# Questions at the Interface: An Antibody Fv on an Archaeal HEAT Repeat Protein

Q: What stands out on this target's surface?

A: A lysine. In the starting model it is held by three acidic side chains, drawn from both chains of the antibody. The target is a HEAT repeat domain-containing protein from Archaea, a fold built of stacked pairs of helices.

Target sequence: MADSLDGVLDLGLPSGRKALQFLKRAYSAGVDNMVNHYITDKILAESGHSFQIGSSDPHMRKIASWLLSEHLERVGYLIPRLWKRNGREDMKLVGLLIANIEGDPWGRLLKLLRKTETMEVVLEIAEEIKRGGRNIPSAEYLLSWTNSKITHQAVMLIASLSMKPELRELVTAAPGGGELFERIRSRALQG

Starting antibody, heavy chain (HC) then light chain (LC): VH: QVQLKQSGAELMKPGASVKISCKATGYTFTDHVMEWVKQRPGHGLEWIGEIDPEENIINYNEKFKGKATLTADTSSNTAYMQLSSLTSEDSAVYYCARAWGDTPDTPYSGAFDFWGQGTSVTVSS VL: DIQLTQSPASLSASVGETVTITCRASGNIAGILAWYQQKQGKSPQLLVYNANILEDGVPSRFSGSGSGTQYSLKINSLQPEDFGNYYCQHDVNNVTTFGGGTKLELK

Here is the predicted structure of the unmutated complex.
Amino acid sequence: MADSLDGVLDLGLPSGRKALQFLKRAYSAGVDNMVNHYITDKILAESGHSFQIGSSDPHMRKIASWLLSEHLERVGYLIPRLWKRNGREDMKLVGLLIANIEGDPWGRLLKLLRKTETMEVVLEIAEEIKRGGRNIPSAEYLLSWTNSKITHQAVMLIASLSMKPELRELVTAAPGGGELFERIRSRALQG
Amino acid sequence: QVQLKQSGAELMKPGASVKISCKATGYTFTDHVMEWVKQRPGHGLEWIGEIDPEENIINYNEKFKGKATLTADTSSNTAYMQLSSLTSEDSAVYYCARAWGDTPDTPYSGAFDFWGQGTSVTVSS
Amino acid sequence: DIQLTQSPASLSASVGETVTITCRASGNIAGILAWYQQKQGKSPQLLVYNANILEDGVPSRFSGSGSGTQYSLKINSLQPEDFGNYYCQHDVNNVTTFGGGTKLELK
Repeated sequence: MADSLDGVLDLGLPSGRKALQFLKRAYSAGVDNMVNHYITDKILAESGHSFQIGSSDPHMRKIASWLLSEHLERVGYLIPRLWKRNGREDMKLVGLLIANIEGDPWGRLLKLLRKTETMEVVLEIAEEIKRGGRNIPSAEYLLSWTNSKITHQAVMLIASLSMKPELRELVTAAPGGGELFERIRSRALQG
Repeated sequence: QVQLKQSGAELMKPGASVKISCKATGYTFTDHVMEWVKQRPGHGLEWIGEIDPEENIINYNEKFKGKATLTADTSSNTAYMQLSSLTSEDSAVYYCARAWGDTPDTPYSGAFDFWGQGTSVTVSS
Repeated sequence: DIQLTQSPASLSASVGETVTITCRASGNIAGILAWYQQKQGKSPQLLVYNANILEDGVPSRFSGSGSGTQYSLKINSLQPEDFGNYYCQHDVNNVTTFGGGTKLELK
């Protein structure tokens, strides 16, 4: 990989599906990931993502900032397609975008989760939305998302980020998850 | 195997229109952008435009706006280019080509990995 | 917009020689450059993409290099089947441009 992130971004975002390919190139700008290919394949087999390049947090935030400042009109097109592609960096980027566009970030996140998703990604995105200053939703709002196991588990993760006692029942009621999920639930109920 | 099969040679009169087809097989047609290229003898390769057949998003080389019209039919996996108001300058071989699609292991390249066999258009005087 | 200038326009060489063809961009293309071979009467075929990655099935005697605005295609130990035309190409912001081509002829 010969060119910097700034050099790649200066080329401009292509229209249509080429934007997704372009963003994947941007994820790896200035990084030679061929040396780590075997390790990446093992991580992918365990995580379920279509790829994981290992782009740093500042690198991903720079890409998100560029999209928000220069290509805001394209973000609505990108979010569902990045999610469907299911790269680890795609999901990081979706979280950064959702947290910073107009409208309801919680609804956007929960609508994306109609299929099988990893809970680590859900928590990461929820924390980013909160970091962006968006209030954890009301108990009534979150309750409206408890009709499926996946969204109900996501509701638990979102509720766990709040100290408000009225959300504790949502934390308790969610369907069981793996070790990380149950550790988060236990920790939330202690406070 | 990926294959792009173009329609046959055309002998046309000035002022007429012609429509060239490009039938795709061996891959998911809607996963890739289709490109169109002109080649006149002695002039090399000249990009005409591209179409995303899933979204019907079309980009033209400014030189070819008004001359070429790109379409795609996802039910037959066929892309089309119509050339209007033909002149002798439109006499050329025209290629369709597939742009790299979105795959988990392939970064953006901008490259055209498979090409049709070409369609010769000759505009008589 | 960005133009590609290939040199030389034509080149004569013998089987077994090593040749280099260059492609200069009028502005930064960040390594998004492809090379194609076109033999007489045939469609172009992709040789190299992203400046230096060989397409599957292309012999290892072909190599690409470069970054920024300056790029090269090198052919080691020319074979009879390598004679023909070579083109560079970029696709930046939904605009594709080809270089003017290099004709490689048997001396």

Q: Where does that lysine sit, and what surrounds it?

A: It is Lys18, beside Arg17, on a helix. Arg25, Arg81 and Arg85 add more positive charge, while Leu11 to Ser15 form a mostly uncharged patch. HC Glu35, HC Glu50 and LC Asp91 pair with Lys18; HC Asp52 and HC Glu54 pair with Arg17. Residues marked HC or LC are the antibody's, all others are the target's, and numbers run sequentially along each chain.

Q: How should the answers be read?

A: Every structure and outcome here comes from a computer model, not from a measurement, and whether any design really binds is unknown. Each mutant is compared with the baseline, the best-ranked design so far, and replaces it only if it ranks better.

## 1. HC E50K, HC Y108A and LC I29M

Q: HC Glu50, in CDR-H2, forms a salt bridge with Lys18. HC Tyr108, in CDR-H3, packs against Lys18, Gln21 and Phe22 and shares a backbone-to-backbone hydrogen bond with Gln21. LC Ile29, in CDR-L1, only grazes Leu11. Would you kindly tell me whether the E50K, Y108A, I29M mutant is a gain or a loss for binding, in your view?

A: Seemingly a loss, and a large one, in the prediction. The model finds no placement it trusts, so there are no new contacts to read. One likely reason is that HC Lys50 sets positive charge against Lys18, but the three swaps can't be separated. The baseline stays.

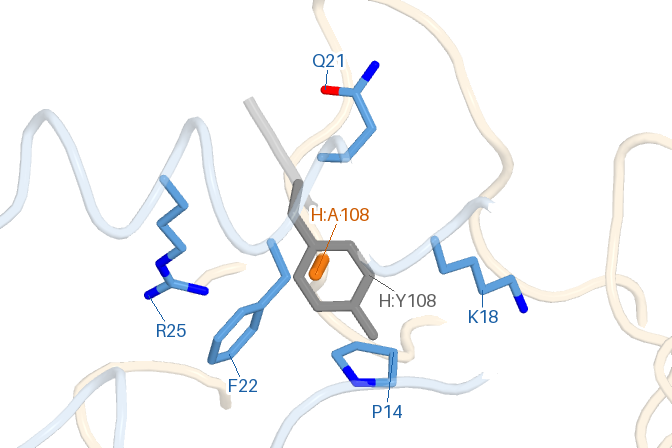
Close-up of HC Y108A, with the old side chain in gray, the new one in orange and target residues Pro14, Lys18, Gln21, Phe22 and Arg25 in blue. Throughout, dashed lines are the polar contacts of just the one model drawn; the text counts only contacts that most of the models share.

## 2. HC P107A, LC G31A and LC T96S

Q: HC Pro107, in CDR-H3, packs against Arg25. LC Gly31, in CDR-L1, makes a backbone hydrogen bond to Asp3. LC Thr96, in CDR-L3, has no lasting contact with the target. What's the likely effect of P107A, G31A and T96S together?

A: Likely a gain in binding, by the model's ranking. Yet the swapped positions touch less than before: HC Ala107 brushes Gln21 and Lys24, LC Ala31 brushes Asp3 and Arg25, and LC Ser96 touches nothing steadily. Next door, the backbone of HC Tyr108 gains a hydrogen bond to Arg25. That may help, but the contacts don't settle the matter. All three swaps carry forward into the new baseline.

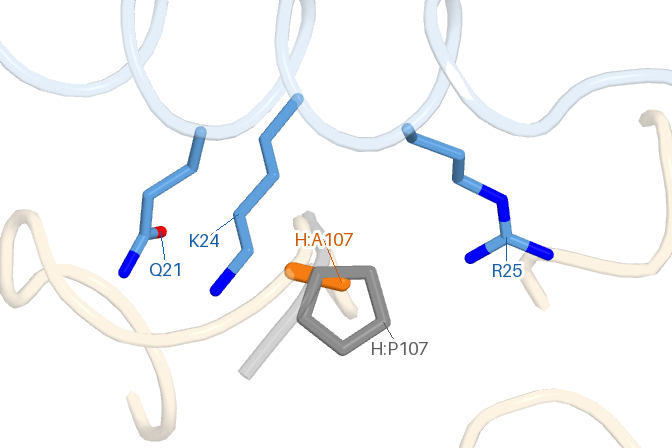
Close-up of HC P107A with target residues Gln21, Lys24 and Arg25.

## 3. HC T30E and HC A107W

Q: HC Thr30, in CDR-H1, makes a backbone hydrogen bond to Arg17. HC Ala107, one of the newly carried swaps, lightly touches Gln21 and Lys24. In the computational model, do T30E and A107W tighten or loosen the complex with the target?

A: They loosen the complex, plainly. HC Glu30 keeps the backbone bond. HC Trp107 covers far more, packing against Lys24, Ser28, Asn36, His37 and Ile53. Meanwhile HC Tyr108 picks up Pro14 but loses its backbone bonds to Gln21 and Arg25, and LC Ile32 no longer packs on Arg25. The large ring probably disturbs its neighbours more than its own contacts repay. The baseline stays.

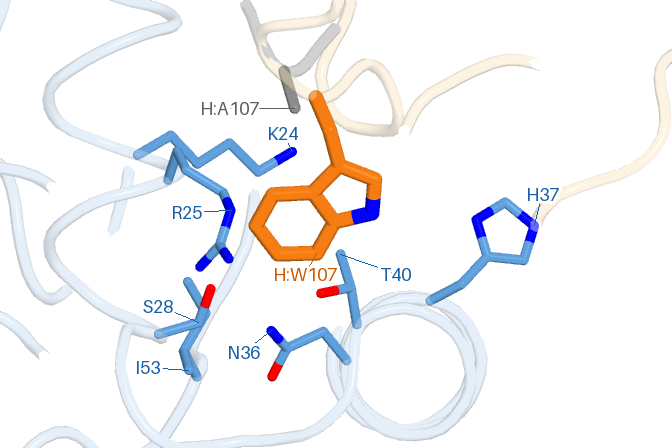
Close-up of HC A107W with target residues Lys24, Arg25, Ser28, Asn36, His37, Thr40 and Ile53.

## 4. HC T106Q, LC N50Y and LC N94M

Q: HC Thr106, in CDR-H3, skims Lys24. LC Asn50, in CDR-L2, hydrogen-bonds to Arg25. LC Asn94, in CDR-L3, packs against Pro14 and Ser15 and hydrogen-bonds to Ser15, including its backbone. Would T106Q, N50Y and N94M strengthen how the binder grips the target?

A: No, they are predicted to weaken the grip, by a wide margin. The modelled complex is too uncertain to show what the new side chains do. Methionine can't replace the hydrogen bonds that LC Asn94 makes through its side chain, which is a plausible part of the loss, though not an isolated one. The baseline stays.

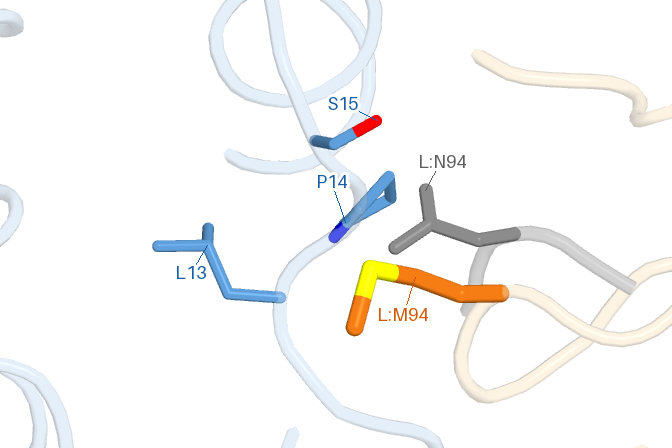
Close-up of LC N94M with target residues Leu13, Pro14 and Ser15.

## 5. HC Y108E, LC I32F and LC V92K

Q: HC Tyr108 packs against Lys18, Gln21 and Phe22, with backbone bonds to Gln21 and Arg25. LC Ile32, in CDR-L1, packs on Leu11 and Arg25, and LC Val92, in CDR-L3, packs on Leu11. Does the Y108E, I32F, V92K mutant favour binding or disfavour it?

A: It disfavours it, the model suggests, by a plain margin. HC Glu108 finds a salt bridge with Lys24. LC Phe32 keeps its contacts and adds Phe22, and LC Lys92 still packs on Leu11. Elsewhere HC Asp102 pairs with Arg17, but HC Glu35 loses Lys18 and HC Glu55 loses Arg81. The new charge pair at HC 108 probably doesn't make up for the aromatic contacts given up there, though three swaps share the result. The baseline stays.

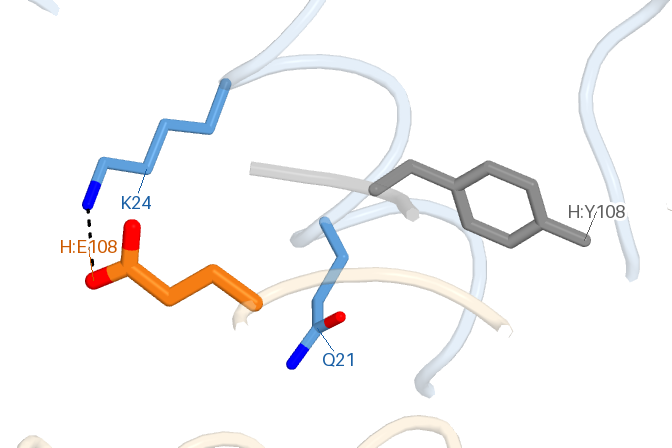
Close-up of HC Y108E with target residues Gln21 and Lys24, the old binder laid onto the new pose.

## 6. HC E50D, LC N93F and LC N94K

Q: HC Glu50 pairs with Lys18. LC Asn93, in CDR-L3, packs on Gly12, and its neighbour LC Asn94 packs on Pro14 and Ser15 and hydrogen-bonds to Ser15. Would you kindly tell me whether E50D, N93F and N94K are a gain or a loss for binding, in your view?

A: Seemingly a loss, computed as a plain one. HC Asp50 keeps the salt bridge, and LC Phe93 stays on Gly12 and adds a backbone hydrogen bond to Lys18. LC Lys94, however, holds nothing steadily, and HC Tyr108 loses Lys18 and both backbone bonds. A positive side chain near Lys18 is a likely handicap, but the swaps came together. The baseline stays.

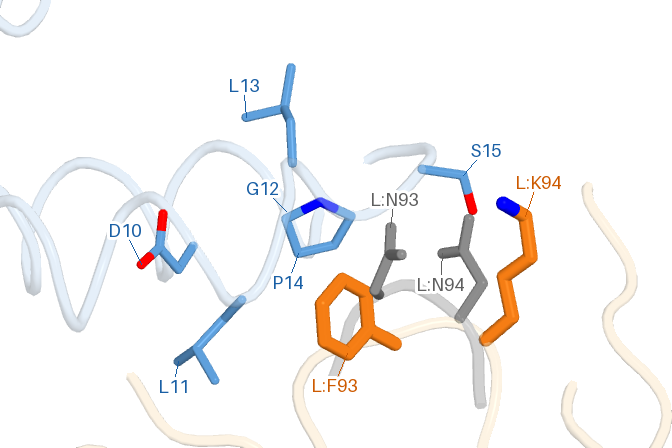
Close-up of LC N93F and LC N94K with target residues Asp10, Leu11, Gly12, Leu13, Pro14 and Ser15.

## 7. LC I29E and LC A31E

Q: Both positions are in CDR-L1. LC Ile29 grazes Leu11, and LC Ala31 lightly touches Asp3 and Arg25. What's the likely effect of I29E with A31E?

A: Likely a loss in binding, and a large one in the model's ranking. No trustworthy arrangement emerges, so the new contacts can't be described. The probable trouble is acid placed near greasy Leu11 and like-charged Asp3. The baseline stays.

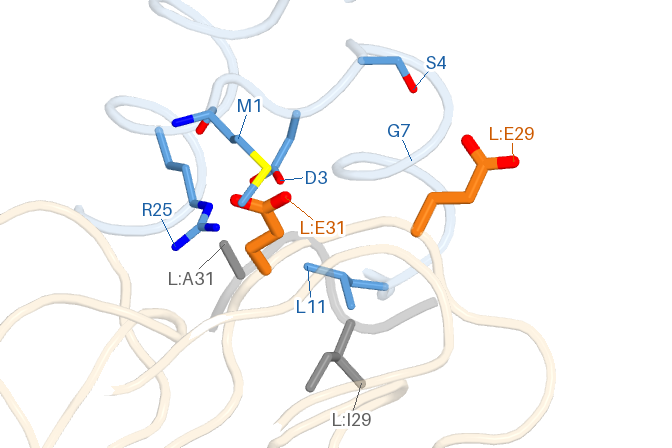
Close-up of LC A31E and LC I29E with target residues Met1, Asp3, Ser4, Gly7, Leu11 and Arg25.

## 8. HC E55D and HC D105P

Q: HC Glu55, in CDR-H2, hydrogen-bonds to and packs on Tyr77, and forms a salt bridge with Arg81. HC Asp105, in CDR-H3, just reaches Lys24. In the computational model, do E55D and D105P tighten or loosen the complex with the target?

A: They loosen the complex, and by a lot. Neither new residue keeps a steady contact, and the whole pose shifts: HC Glu35 loses its salt bridge with Lys18, HC Val33 its packing there, and HC Tyr108 its backbone pairing with Gln21. Aspartate has the same charge as glutamate but is shorter, so it may fall short of Arg81. The proline could matter too. The baseline stays.

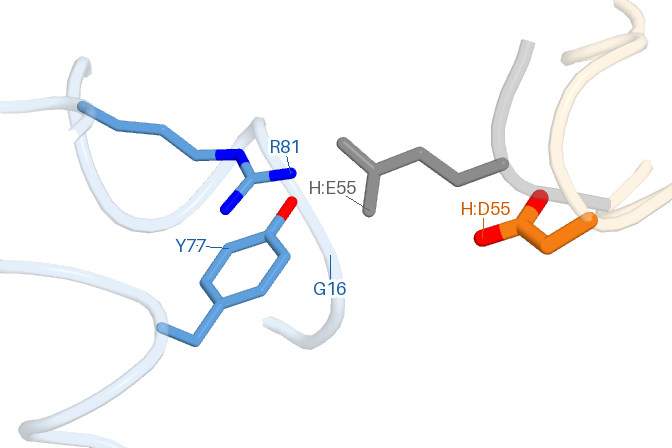
Close-up of HC E55D with target residues Gly16, Tyr77 and Arg81.

## 9. LC A30G

Q: LC Ala30, in CDR-L1, packs against Asp3 and Val8, and its backbone hydrogen-bonds to Arg25. Would A30G strengthen how the binder grips the target?

A: No, it is predicted to weaken the grip plainly. LC Gly30 keeps the backbone bond but loses the packing on Asp3 and Val8. This swap stands alone, so the loss belongs to it, and the missing methyl group is the likely reason. The baseline stays.

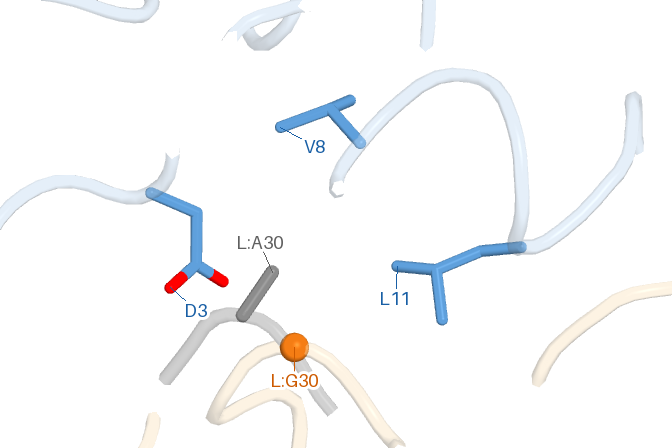
Close-up of LC A30G with target residues Asp3, Val8 and Leu11.

## 10. HC D31N and HC D105T

Q: HC Asp31, in CDR-H1, lightly touches Arg17, and HC Asp105, in CDR-H3, does much the same with Lys24. Does the D31N, D105T mutant favour binding or disfavour it?

A: It favours it, by a plain margin in the prediction. HC Asn31 now makes a backbone hydrogen bond to Arg17, and HC Thr105 makes one to Lys24. These bonds come from the backbone, so the new side chains may help only indirectly, and the two swaps can't be ranked against each other. Both carry forward into the new baseline.

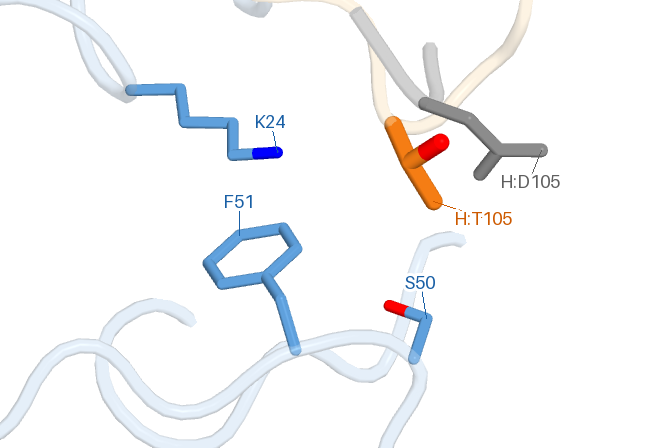
Close-up of HC D105T with target residues Lys24, Ser50 and Phe51.

## 11. LC N50S and LC N93D

Q: LC Asn50, in CDR-L2, hydrogen-bonds to Arg25, and LC Asn93, in CDR-L3, packs on Gly12. Would you kindly tell me whether N50S and N93D are a gain or a loss for binding, in your view?

A: Seemingly a loss, a plain one as modelled. LC Ser50 only brushes Arg25, and LC Asp93 has just faint contact with Leu11, Gly12, Leu13 and Pro14. Serine is shorter than asparagine, which may explain the lost hydrogen bond, but either swap could be responsible. The baseline stays.

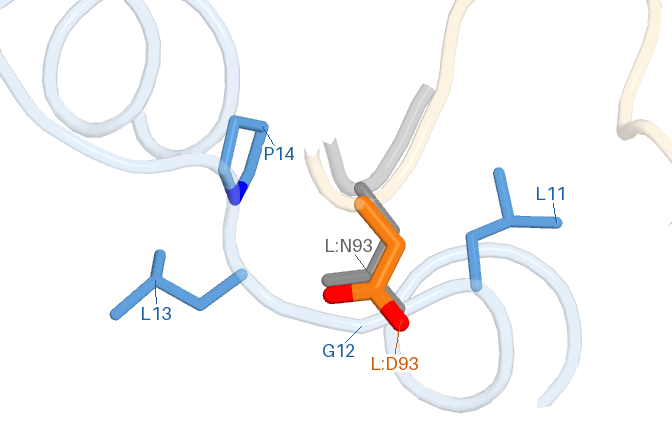
Close-up of LC N93D with target residues Leu11, Gly12, Leu13 and Pro14.

## 12. HC D102N

Q: HC Asp102, in CDR-H3, packs on Gln21. What's the likely effect of D102N?

A: Likely a loss in binding, computed as a plain one. HC Asn102 keeps no steady contact. HC Glu55 gains packing on Arg17, while HC Val33 loses its own. Asparagine is almost the same size as aspartate, so the missing negative charge near a positive surface is the likelier cause. The baseline stays.

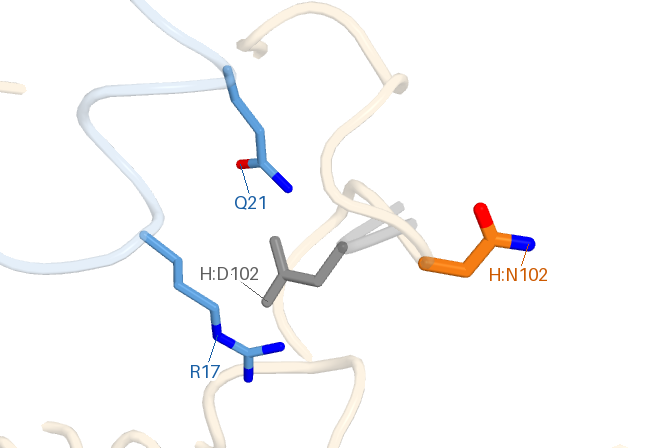
Close-up of HC D102N with target residues Arg17 and Gln21.

## 13. HC E50Q, HC E54D and LC I32E

Q: HC Glu50 and HC Glu54, both in CDR-H2, form salt bridges with Lys18 and Arg17 respectively. LC Ile32, in CDR-L1, packs on Leu11 and Arg25. In the computational model, do E50Q, E54D and I32E tighten or loosen the complex with the target?

A: They loosen the complex, with a large drop. The model can't place the mutant convincingly, so its contacts stay unknown. Glutamine has no charge to pair with Lys18, which probably hurts, though the other two swaps may share the blame. The baseline stays.

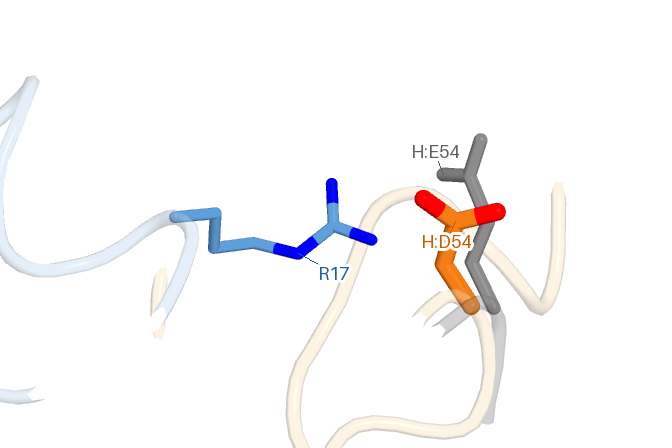
Close-up of HC E54D with target residue Arg17, the mutant laid onto the earlier design's pose.

## 14. HC E55F and HC Y108H

Q: HC Glu55 holds Tyr77 and Arg81, and HC Tyr108 packs on Lys18, Gln21 and Phe22 with backbone bonds to Gln21 and Arg25. Would E55F and Y108H strengthen how the binder grips the target?

A: No, the prediction is a much weaker grip. HC Phe55 packs on Arg81 but has no charge for a salt bridge, and HC His108 holds nothing steadily. HC Trp100 moves onto Lys18 and Gln21, while HC Val33 loses Lys18. Losing both anchors at once is the likely problem; their shares are unknown. The baseline stays.

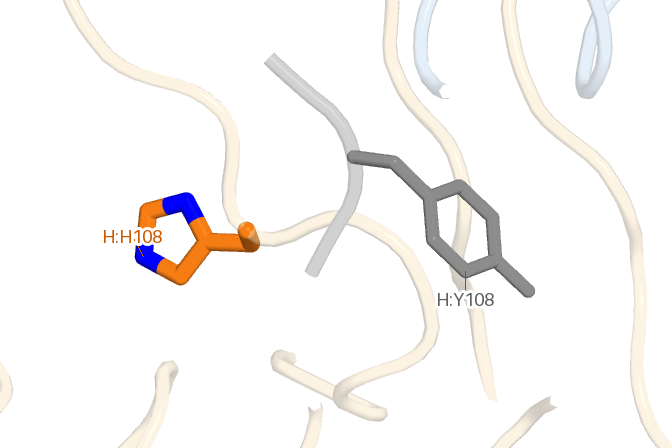
Close-up of HC Y108H, the old binder laid onto the new pose, with no target residue close enough to be drawn.

## 15. LC N94D

Q: LC Asn94, in CDR-L3, packs on Pro14 and Ser15 and hydrogen-bonds to Ser15, including its backbone. Does N94D favour binding or disfavour it?

A: Neither, it seems; the model ranks the two about the same. LC Asp94 keeps every one of those contacts and adds a salt bridge with Lys18. Across the interface, HC Glu35 loses its own salt bridge with Lys18, and HC Val33 loses its packing on Arg17 and Lys18. The new charge pair probably just offsets those losses. The baseline stays.

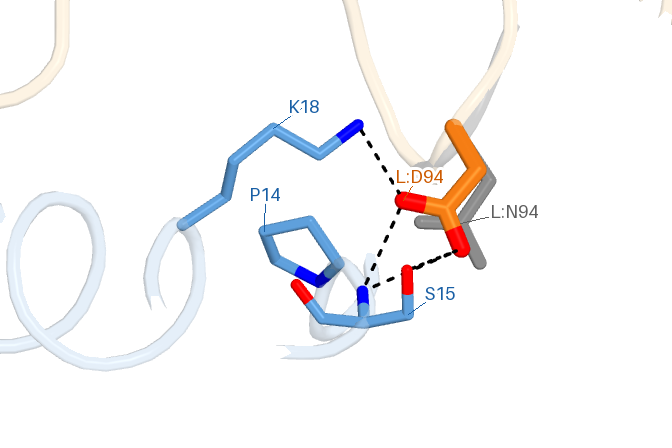
Close-up of LC N94D with target residues Pro14, Ser15 and Lys18.

## 16. HC W100M

Q: HC Trp100, in CDR-H3, has no steady contact with the target in the baseline. Would you kindly tell me whether W100M is a gain or a loss for binding, in your view?

A: Seemingly a gain, a plain one in the prediction. HC Met100 itself barely reaches Gln21. Around it, the backbone of HC Ala107 gains a hydrogen bond to Arg25 and HC Tyr108 packs on Pro14, though HC Tyr108 gives up its backbone pairing with Gln21. The smaller side chain may let the loop settle differently, but the contacts don't prove it. The swap carries forward.

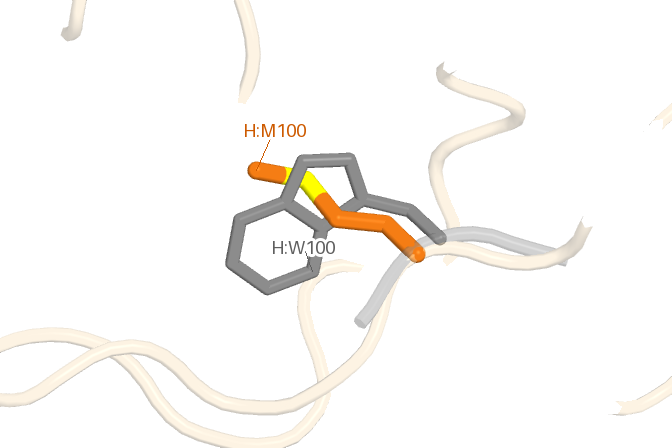
Close-up of HC W100M, with no target residue close enough to be drawn.

## The overall best

Q: Which design ranks highest?

A: The last mutant, carrying HC D31N, W100M, D105T and P107A with LC G31A and T96S. It ranks far better than the start, and its modelled interface is confident.

Final antibody, heavy chain then light chain: VH: QVQLKQSGAELMKPGASVKISCKATGYTFTNHVMEWVKQRPGHGLEWIGEIDPEENIINYNEKFKGKATLTADTSSNTAYMQLSSLTSEDSAVYYCARAMGDTPTTAYSGAFDFWGQGTSVTVSS VL: DIQLTQSPASLSASVGETVTITCRASGNIAAILAWYQQKQGKSPQLLVYNANILEDGVPSRFSGSGSGTQYSLKINSLQPEDFGNYYCQHDVNNVSTFGGGTKLELK

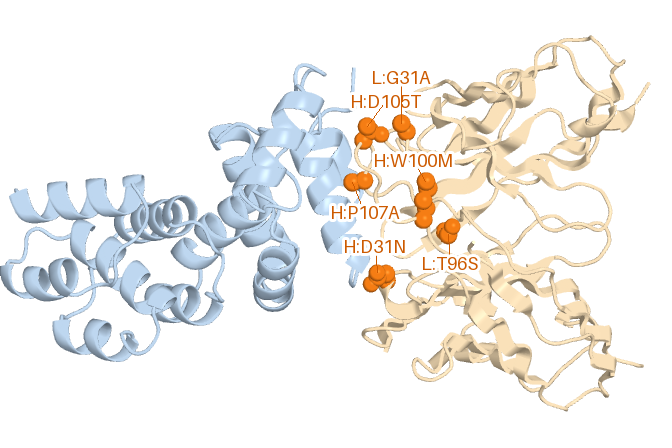
The whole final complex, target in pale blue and binder in pale orange, with the side chains that differ from the start as orange spheres.

## What this target wants from a binder

Q: Which positions carry the interface, and what does each need?

A: The predictions favor acids facing the basic helix. HC Glu50 suits Lys18; the shorter aspartate kept the salt bridge, but no mutant changed at this position ranked better. HC Glu55 appears to need both length and charge for Tyr77 and Arg81, and HC Asp102 its charge, the one lesson here drawn from a lone swap. HC Glu35, HC Asp52 and LC Asp91 also form salt bridges, but were never varied.

HC Tyr108 looks best left aromatic and large: alanine, glutamate and histidine all appear in losing mutants, always with other swaps. On the light chain, Ala30 needs its small methyl group, Asn50 seems to suit Arg25, and position 94 wants a polar side chain that can bond to Ser15, with asparagine and aspartate about equal.

Q: What should be avoided?

A: The predictions disfavor lysine facing Lys18, acids in CDR-L1 near Leu11 and Asp3, and a bulky tryptophan at HC 107, where alanine does better. Most of these warnings come from combined swaps, so they are leads rather than rules. More contact isn't always better, either: HC Trp107 touched more of the target and still ranked lower.